The binder covered a mostly helical patch on the symmetrical bis(5'-nucleosyl)-tetraphosphatase from Bacillota. There, leucine, proline and phenylalanine side chains lay among charged residues, with short loop segments alongside.

Target sequence: MYDIDKITEIVALRLSPGRFKHSLEVAREARRLAEKLGLDEEKAYLAGIVHDYAKGIAGDKLILLAEEFALLDDPIYREVPDLLHAPVGAFLVQKELKIEDPEILNAVARHTLGDIKMSTLDKVIFLADMIEPGRDFPGIERLRCLTERNLDQAMLYALESTICYCMEKGRIIHPRTVIVRNIFLQKLK

The starting design, a 93-residue minibinder, met this surface with its N-terminal loop and its first and fourth helices.

Starting sequence: SRFDLEVATPESIERFLSYLIERYAGTDFARVLREIREALRRGAGAEEFRRLYERFRSLIRASGGRDFEELEDAAKMLRAQYIRLELAEAAEQ

Predicted complex (target, then binder):
């Protein structure tokens, strides 16, 4: 359906080598998880390839695009505009790469903060972004282990790790991270 | 604008080439990558870059060795730079 090689080339044209390498690693990790879970492997790979399409767009431009696309639904985005690369990226992936599959677009849009409802593909892309082989942070091996055993437990751990990291570094926590964490906490009990 | 520029620039590509040159030091890969970095520094055109890229691809095919995934990833990044040069030249017509 989609020409994955052509799309990969377009992504490589936009992103720095380091960011593109990350996108390749996420795509391969997402495909591996999709195989294990019985999901569409090529769809998962493609979602991984494009998930950071809007990364590197300057924060002031991300805000302008988000305003134009009616995506600026929380004032926190003005303080942490980089988080807009996920929802703005989904719109740009649709418009520029002609990817219309809502499952792919949702996975891109939700990959940094999650959402109150997440498909299995959404969870796969969220987690692959955090556990791909190039990542290294305290607790990553536990997150990798949980991802193999139970995606919902992995999501809870990942969200809690993000909150703790933000607190440790004195960074702003987007309220959706907390909301989504609580949803997974409740789901698991 | 400032820290979030994660797009391809000559600077980001040169840092990537320098990383690979060090990582593959002493090999034919590093020799070709140094030629590619020099070409980037000179502002060489798309045709020269394409020839260097094709030499790099030929080394990958001939190697039969390890690190295929990393070298194949690198080849995709170098192909992207060649295409950027072609697009820039086409836009100047």
């Amino acid at each position: 359906m989609y020409d994955i090689d052509k799309i990969t080339e377009i992504v490589a044209l936009r992103l720095s080598p380091g960011r593109f390498k990350h996108s390749l690693e996420v795509a391969r990790e997402a495909r591996r998880l999709a195989e294990k879970l019985g999901l569409d492997e090529e769809k998962a790979y493609l979602a991984g390839i494009v998930h950071d399409y809007a990364k590197g767009i300057a924060g002031d431009k991300l805000i302008l695009l988000a305003e134009e696309f009616a995506l600026l639904d929380d004032p926190i985005y003005r303080e942490v505009p980089d988080l807009l690369h996920a929802p703005v990226g989904a719109f740009l992936v649709q418009k520029e790469l002609k990817i219309e599959d809502p499952e792919i677009l949702n996975a891109v849009a939700r990959h940094t903060l999650g959402d109150i409802k997440m498909s299995t593909l959404d969870k796969v892309i969220f987690l692959a972004d955090m556990i791909e082989p190039g990542r290294d942070f305290p607790g990553i091996e536990r997150l990798r282990c949980l991802t193999e055993r139970n995606l919902d437990q992995a999501m809870l751990y990942a969200l809690e790790s993000t909150i703790c990291y933000c607190m440790e570094k004195g960074r702003i926590i987007h309220p959706r991270t907390v909301i989504v964490r609580n949803i997974f906490l409740q789901k698991l009990k | 604008s400032r820290f979030d520029l994660e797009v391809a620039t000559p600077e980001s590509i040169e840092r990537f080439l320098s990383y690979l040159i060090e990582r593959y030091a002493g090999t034919d890969f590093a020799r070709v990558l140094r030629e590619i970095r020099e070409a980037l520094r000179r502002g060489a055109g798309a045709e020269e870059f394409r020839r260097l890229y094709e030499r790099f691809r030929s080394l990958i095919r001939a190697s039969g060795g390890r690190d295929f995934e990393e070298l194949e990833d690198a080849a995709k990044m170098l192909r992207a730079q060649y295409i950027r040069l072609e697009l820039a030249e086409a836009a100047e017509q």

Structures and outcomes alike came from a prediction model and its rating of the interface, with nothing measured in a lab. Each round made an edit to the template, meaning the best design up to that point.

## Round 1: A8P

Proline replaced the binder's loop residue Ala8, whose backbone hydrogen-bonded to that of target Arg14. The modelled interaction got weaker, and the variant could not be placed reliably. Proline lacks an amide hydrogen and restricts the backbone, either of which may have disturbed the pairing.

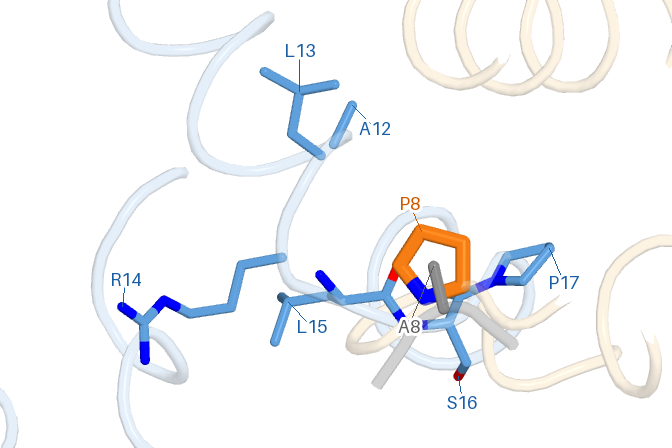
A8P near target Leu13, Arg14 and Leu15, with the old side chain gray, the new one orange and target residues blue. Here and below, any dashes link polar atoms that lie close in one sampled model; some don't hold up in repeat predictions, and the text doesn't count them.

## Round 2: A8V

The same alanine, paired with target Arg14, was changed to valine. The calculation strongly disfavored this edit and gave no dependable pose. Valine keeps the amide hydrogen, so its branched bulk was the likelier problem.

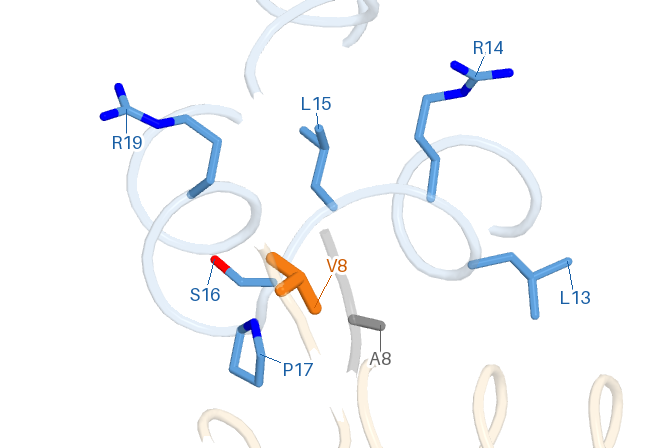
A8V beside target residues Leu13 to Pro17 and Arg19.

## Round 3: E6D

Binder Glu6 was shortened to aspartate. It had made a backbone hydrogen bond with target Ser16, formed a salt bridge with Arg19 and rested against Lys55 and Gly56. The variant was expected to be a stronger binder and became the template.

Asp6 kept all but the Gly56 contact. Elsewhere, binder Phe3 met target Gly18, and binder Glu69 no longer sat close to target Glu25. The shorter acid may have held the salt bridge with less flexibility to lose.

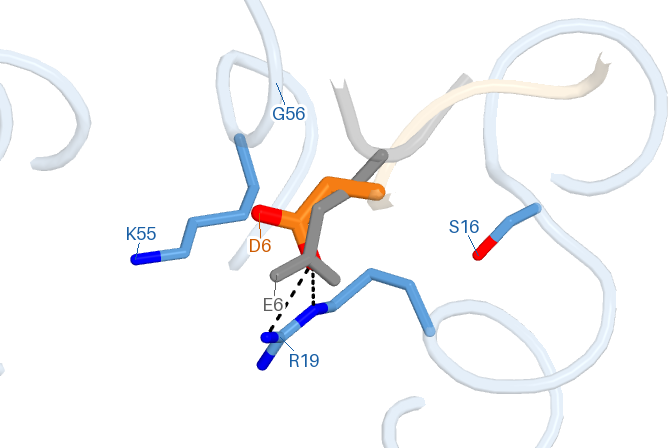
E6D with target Ser16, Arg19, Lys55 and Gly56.

## Round 4: A8P

Proline was tried again in the Asp6 template, where Ala8 only grazed target residues Leu13 to Ser16. Predicted binding weakened. The binder adopted a different pose in which Pro8 had no steady partner, again suggesting that proline distorted the loop.

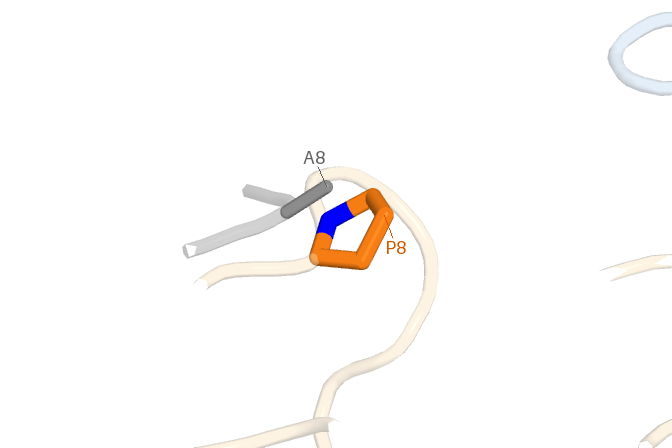
A8P, with no target residue near enough to draw.

## Round 5: R84E

Arg84, on the binder's fourth helix, hydrogen-bonded to the backbone of target Ala12 and Leu13. With glutamate in its place, the modelled interaction got far weaker and the pose became uncertain. Glutamate cannot donate hydrogen bonds to backbone carbonyls, and its charge may have repelled them.

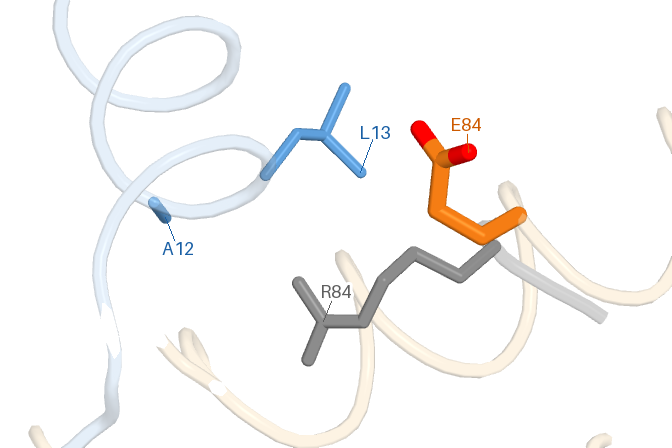
R84E next to target Ala12 and Leu13.

## Round 6: E69D

This edit shortened Glu69, a fourth-helix residue that lay against target Arg28 and formed a salt bridge with it. The result was expected to be a much weaker binder. No reliable pose emerged, but since the charge was unchanged, lost reach or aspartate's poorer fit in helices was a plausible cause.

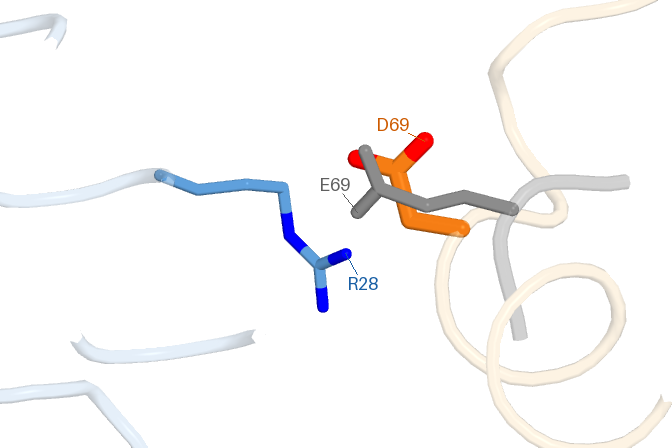
E69D and target Arg28.

## Round 7: D6S

Serine replaced binder Asp6, which engaged the target's Ser16 backbone, Arg19 and Lys55. The edit was heavily disfavored by the calculation, leaving the binder's placement unresolved. Both acids had paired with Arg19, so the missing negative charge probably mattered.

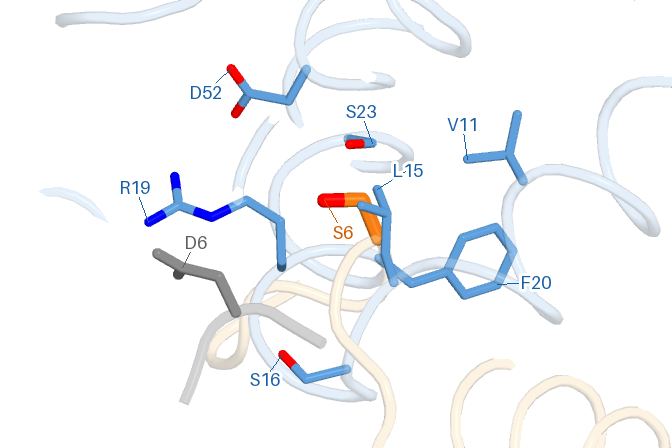
D6S among target residues including Ser16, Arg19 and Asp52.

## Round 8: A8I

Binder Ala8, in light contact with target Leu13 to Ser16, became isoleucine. Predicted binding fell sharply. The binder sat differently, with Ile8 just brushing target Glu96. As with valine, a branched side chain seemed too large for the original loop position.

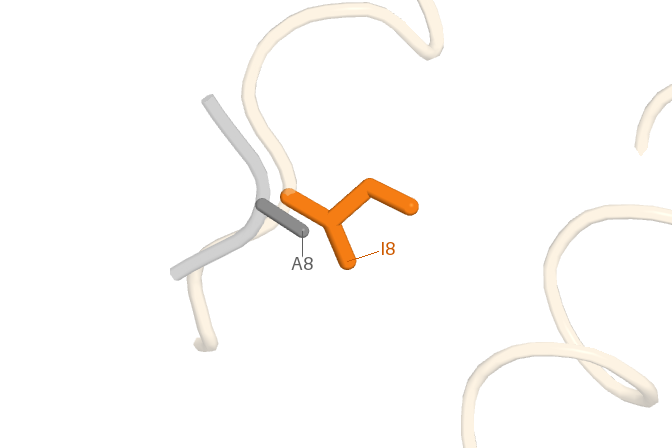
A8I, with no target residue within drawing distance.

## Round 9: S12V

On the binder's first helix, Ser12 skimmed target Ser16 and Pro17. Exchanging it for valine made the modelled interaction much weaker, with no trustworthy pose. Such faint contacts did not explain the loss, though crowding was possible.

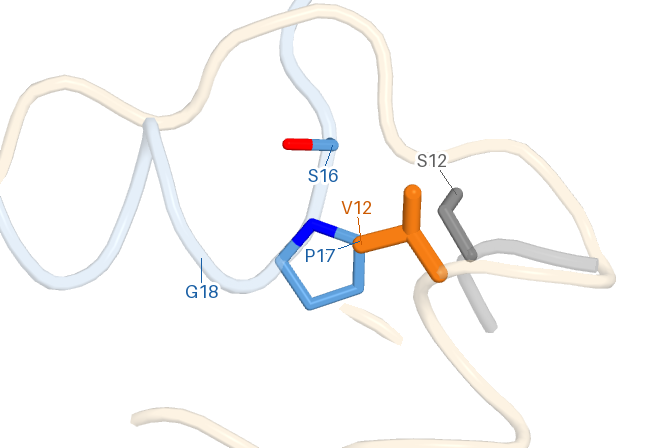
S12V near target Ser16, Pro17 and Gly18.

## Round 10: K76V

Valine took the place of fourth-helix Lys76, which lay against target Phe20. The calculation strongly disfavored the variant and could not position it with confidence. Lysine's long hydrocarbon stem can cover an aromatic ring, whereas valine probably fell short and suited the helix less well.

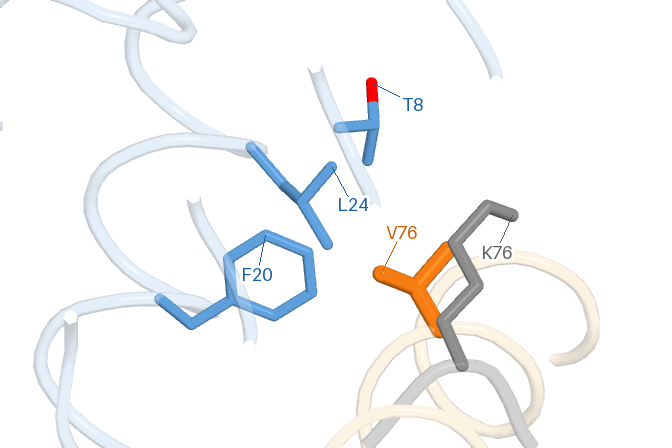
K76V with target Thr8, Phe20 and Leu24.

## Round 11: M77I

The binder's neighboring Met77, which touched target Pro17, Phe20 and Lys21, was changed to isoleucine. The modelled interaction got stronger, and the edit joined E6D in the template.

Ile77 kept Pro17 and Phe20 but lost Lys21, while binder Glu69 again lay near the like-charged target Glu25. These contacts did not account for the gain, although a less flexible hydrophobic group may have fitted the two rings more snugly.

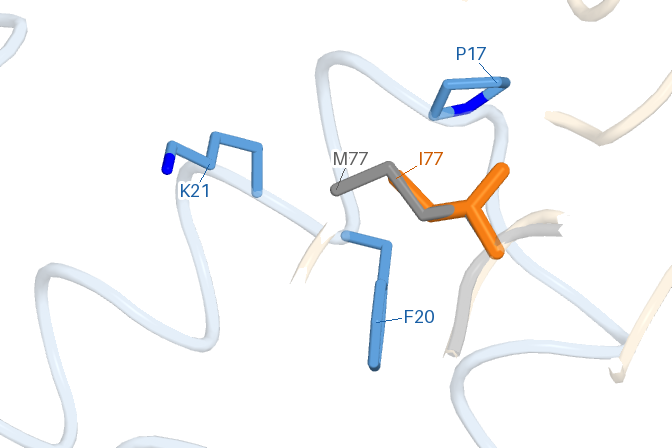
M77I beside target Pro17, Phe20 and Lys21.

## Round 12: I13G

First-helix Ile13, which rested on target Pro17, was reduced to glycine. A far weaker binder was predicted, without a settled pose. Removing the side chain likely uncovered the proline and may also have loosened the helix.

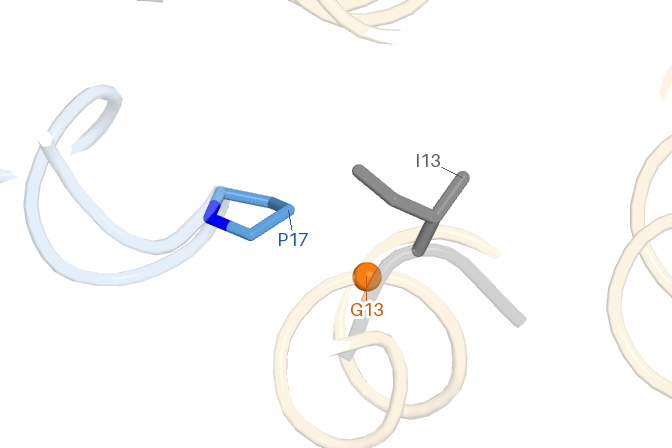
I13G and target Pro17.

## Round 13: E69Y

Tyrosine replaced binder Glu69, which paired with target Arg28 close to Glu25. This was strongly disfavored by the calculation. In a different pose, Tyr69 contacted target Gly18, Arg19 and His22 and hydrogen-bonded to His22 and Glu132. These contacts apparently could not make up for the original arrangement and its salt bridge.

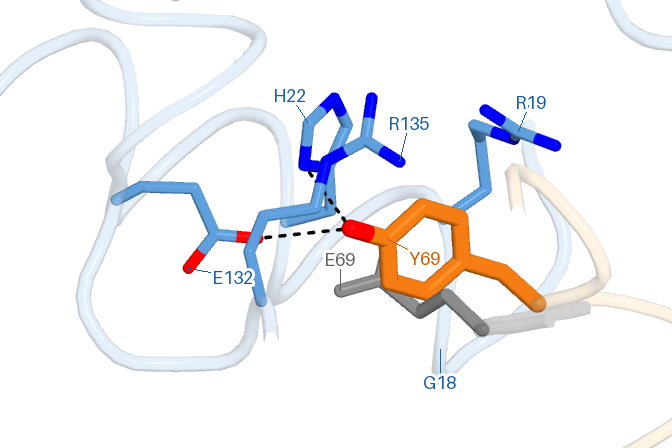
E69Y with target Gly18, Arg19, His22, Glu132 and Arg135.

## Round 14: R84K

Binder Arg84, bonded to the backbone of target Ala12 and Leu13, was swapped for lysine. The variant was expected to bind more weakly.

Lys84 leaned on Leu13 without those hydrogen bonds, and the pose shifted. Binder Lys76 gained contact with target Leu24, but Asp6 and Ala8 lost their backbone bonds to target Ser16 and Arg14, and Asp6 left Lys55. Positive charge alone seemed insufficient to hold the binder in register.

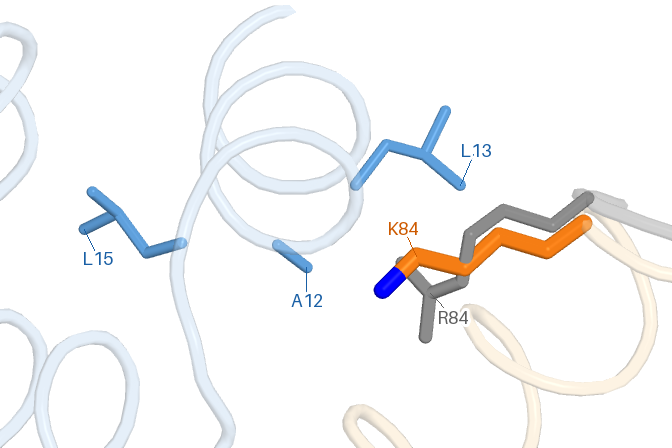
R84K near target Ala12, Leu13 and Leu15.

## Round 15: S12N

Binder Ser12, at the fringe of target Ser16 and Pro17, became asparagine. The modelled interaction weakened greatly, and no placement was convincing. With polar and nonpolar replacements faring alike, serine's small size looked important.

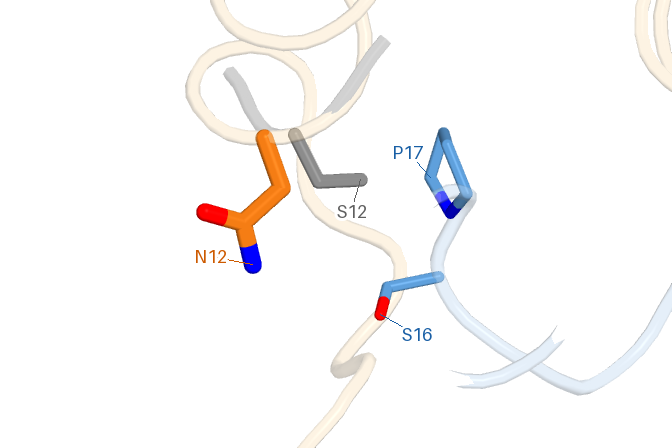
S12N beside target Ser16 and Pro17.

## Round 16: I83V

Fourth-helix Ile83, lying against target Glu9 and Leu13, was trimmed to valine. Predicted binding was essentially unchanged, and the template kept isoleucine. Val83 retained only Leu13, while binder Lys76 picked up target Leu24. The packing against Glu9 was perhaps dispensable or compensated.

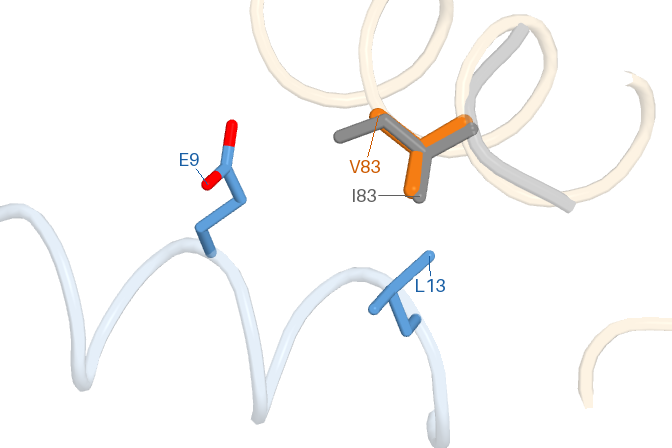
I83V with target Glu9 and Leu13.

## Round 17: R84L

Leucine replaced binder Arg84, the hydrogen-bond donor to target Ala12 and Leu13. The calculation disfavored it by a wide margin and found no reliable pose. Leucine's side chain cannot hydrogen-bond, and together with glutamate and lysine it pointed to a need for arginine's guanidinium group.

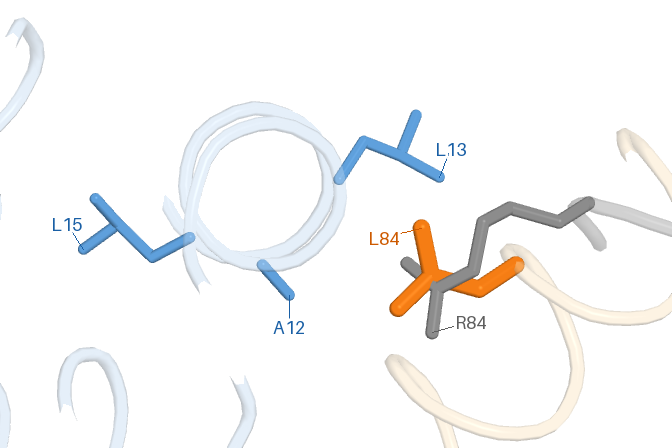
R84L next to target Ala12, Leu13 and Leu15.

## Overall assessment

The best design of the series was the round 11 template, carrying E6D and M77I. It was expected to be a far stronger binder than the start, and its interface was predicted with confidence.

Final sequence: SRFDLDVATPESIERFLSYLIERYAGTDFARVLREIREALRRGAGAEEFRRLYERFRSLIRASGGRDFEELEDAAKILRAQYIRLELAEAAEQ

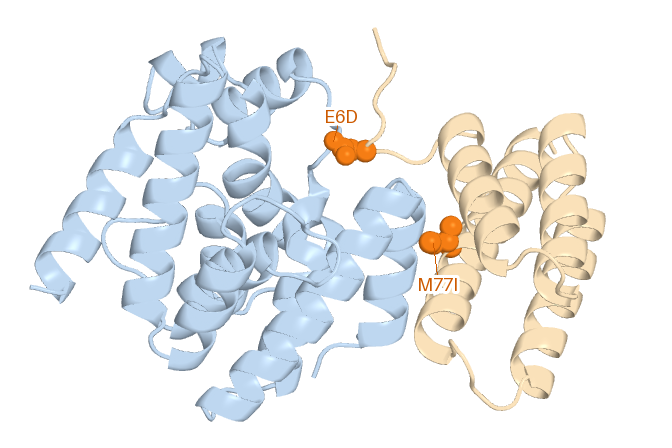
The final complex, with the target pale blue, the binder pale orange and the side chains changed by E6D and M77I as orange spheres.

In the binder's loop, the predictions favored backbone pairing with target Arg14 and Ser16, with an acid at position 6, preferably aspartate, facing target Arg19. Small residues were preferred at binder positions 8 and 12, where light contact did not appear to mean spare room.

Over the target's Pro17 and Phe20, the predictions favored hydrophobic cover from binder Ile13, Ile77 and the stem of Lys76. On either side of that patch, they favored glutamate at 69 to reach target Arg28 and arginine at 84 to bond to the backbone of target Ala12 and Leu13. Binder position 83 accepted isoleucine or valine. Binder Phe16, Asp73, Arg79 and Ala80 also made contacts but went untested.

By these calculations, the binder edits to avoid were proline or branched residues at 8, larger residues at 12, glycine at 13, valine at 76, loss of the acid at 6, and replacement of Glu69 or Arg84, even with a residue of the same charge.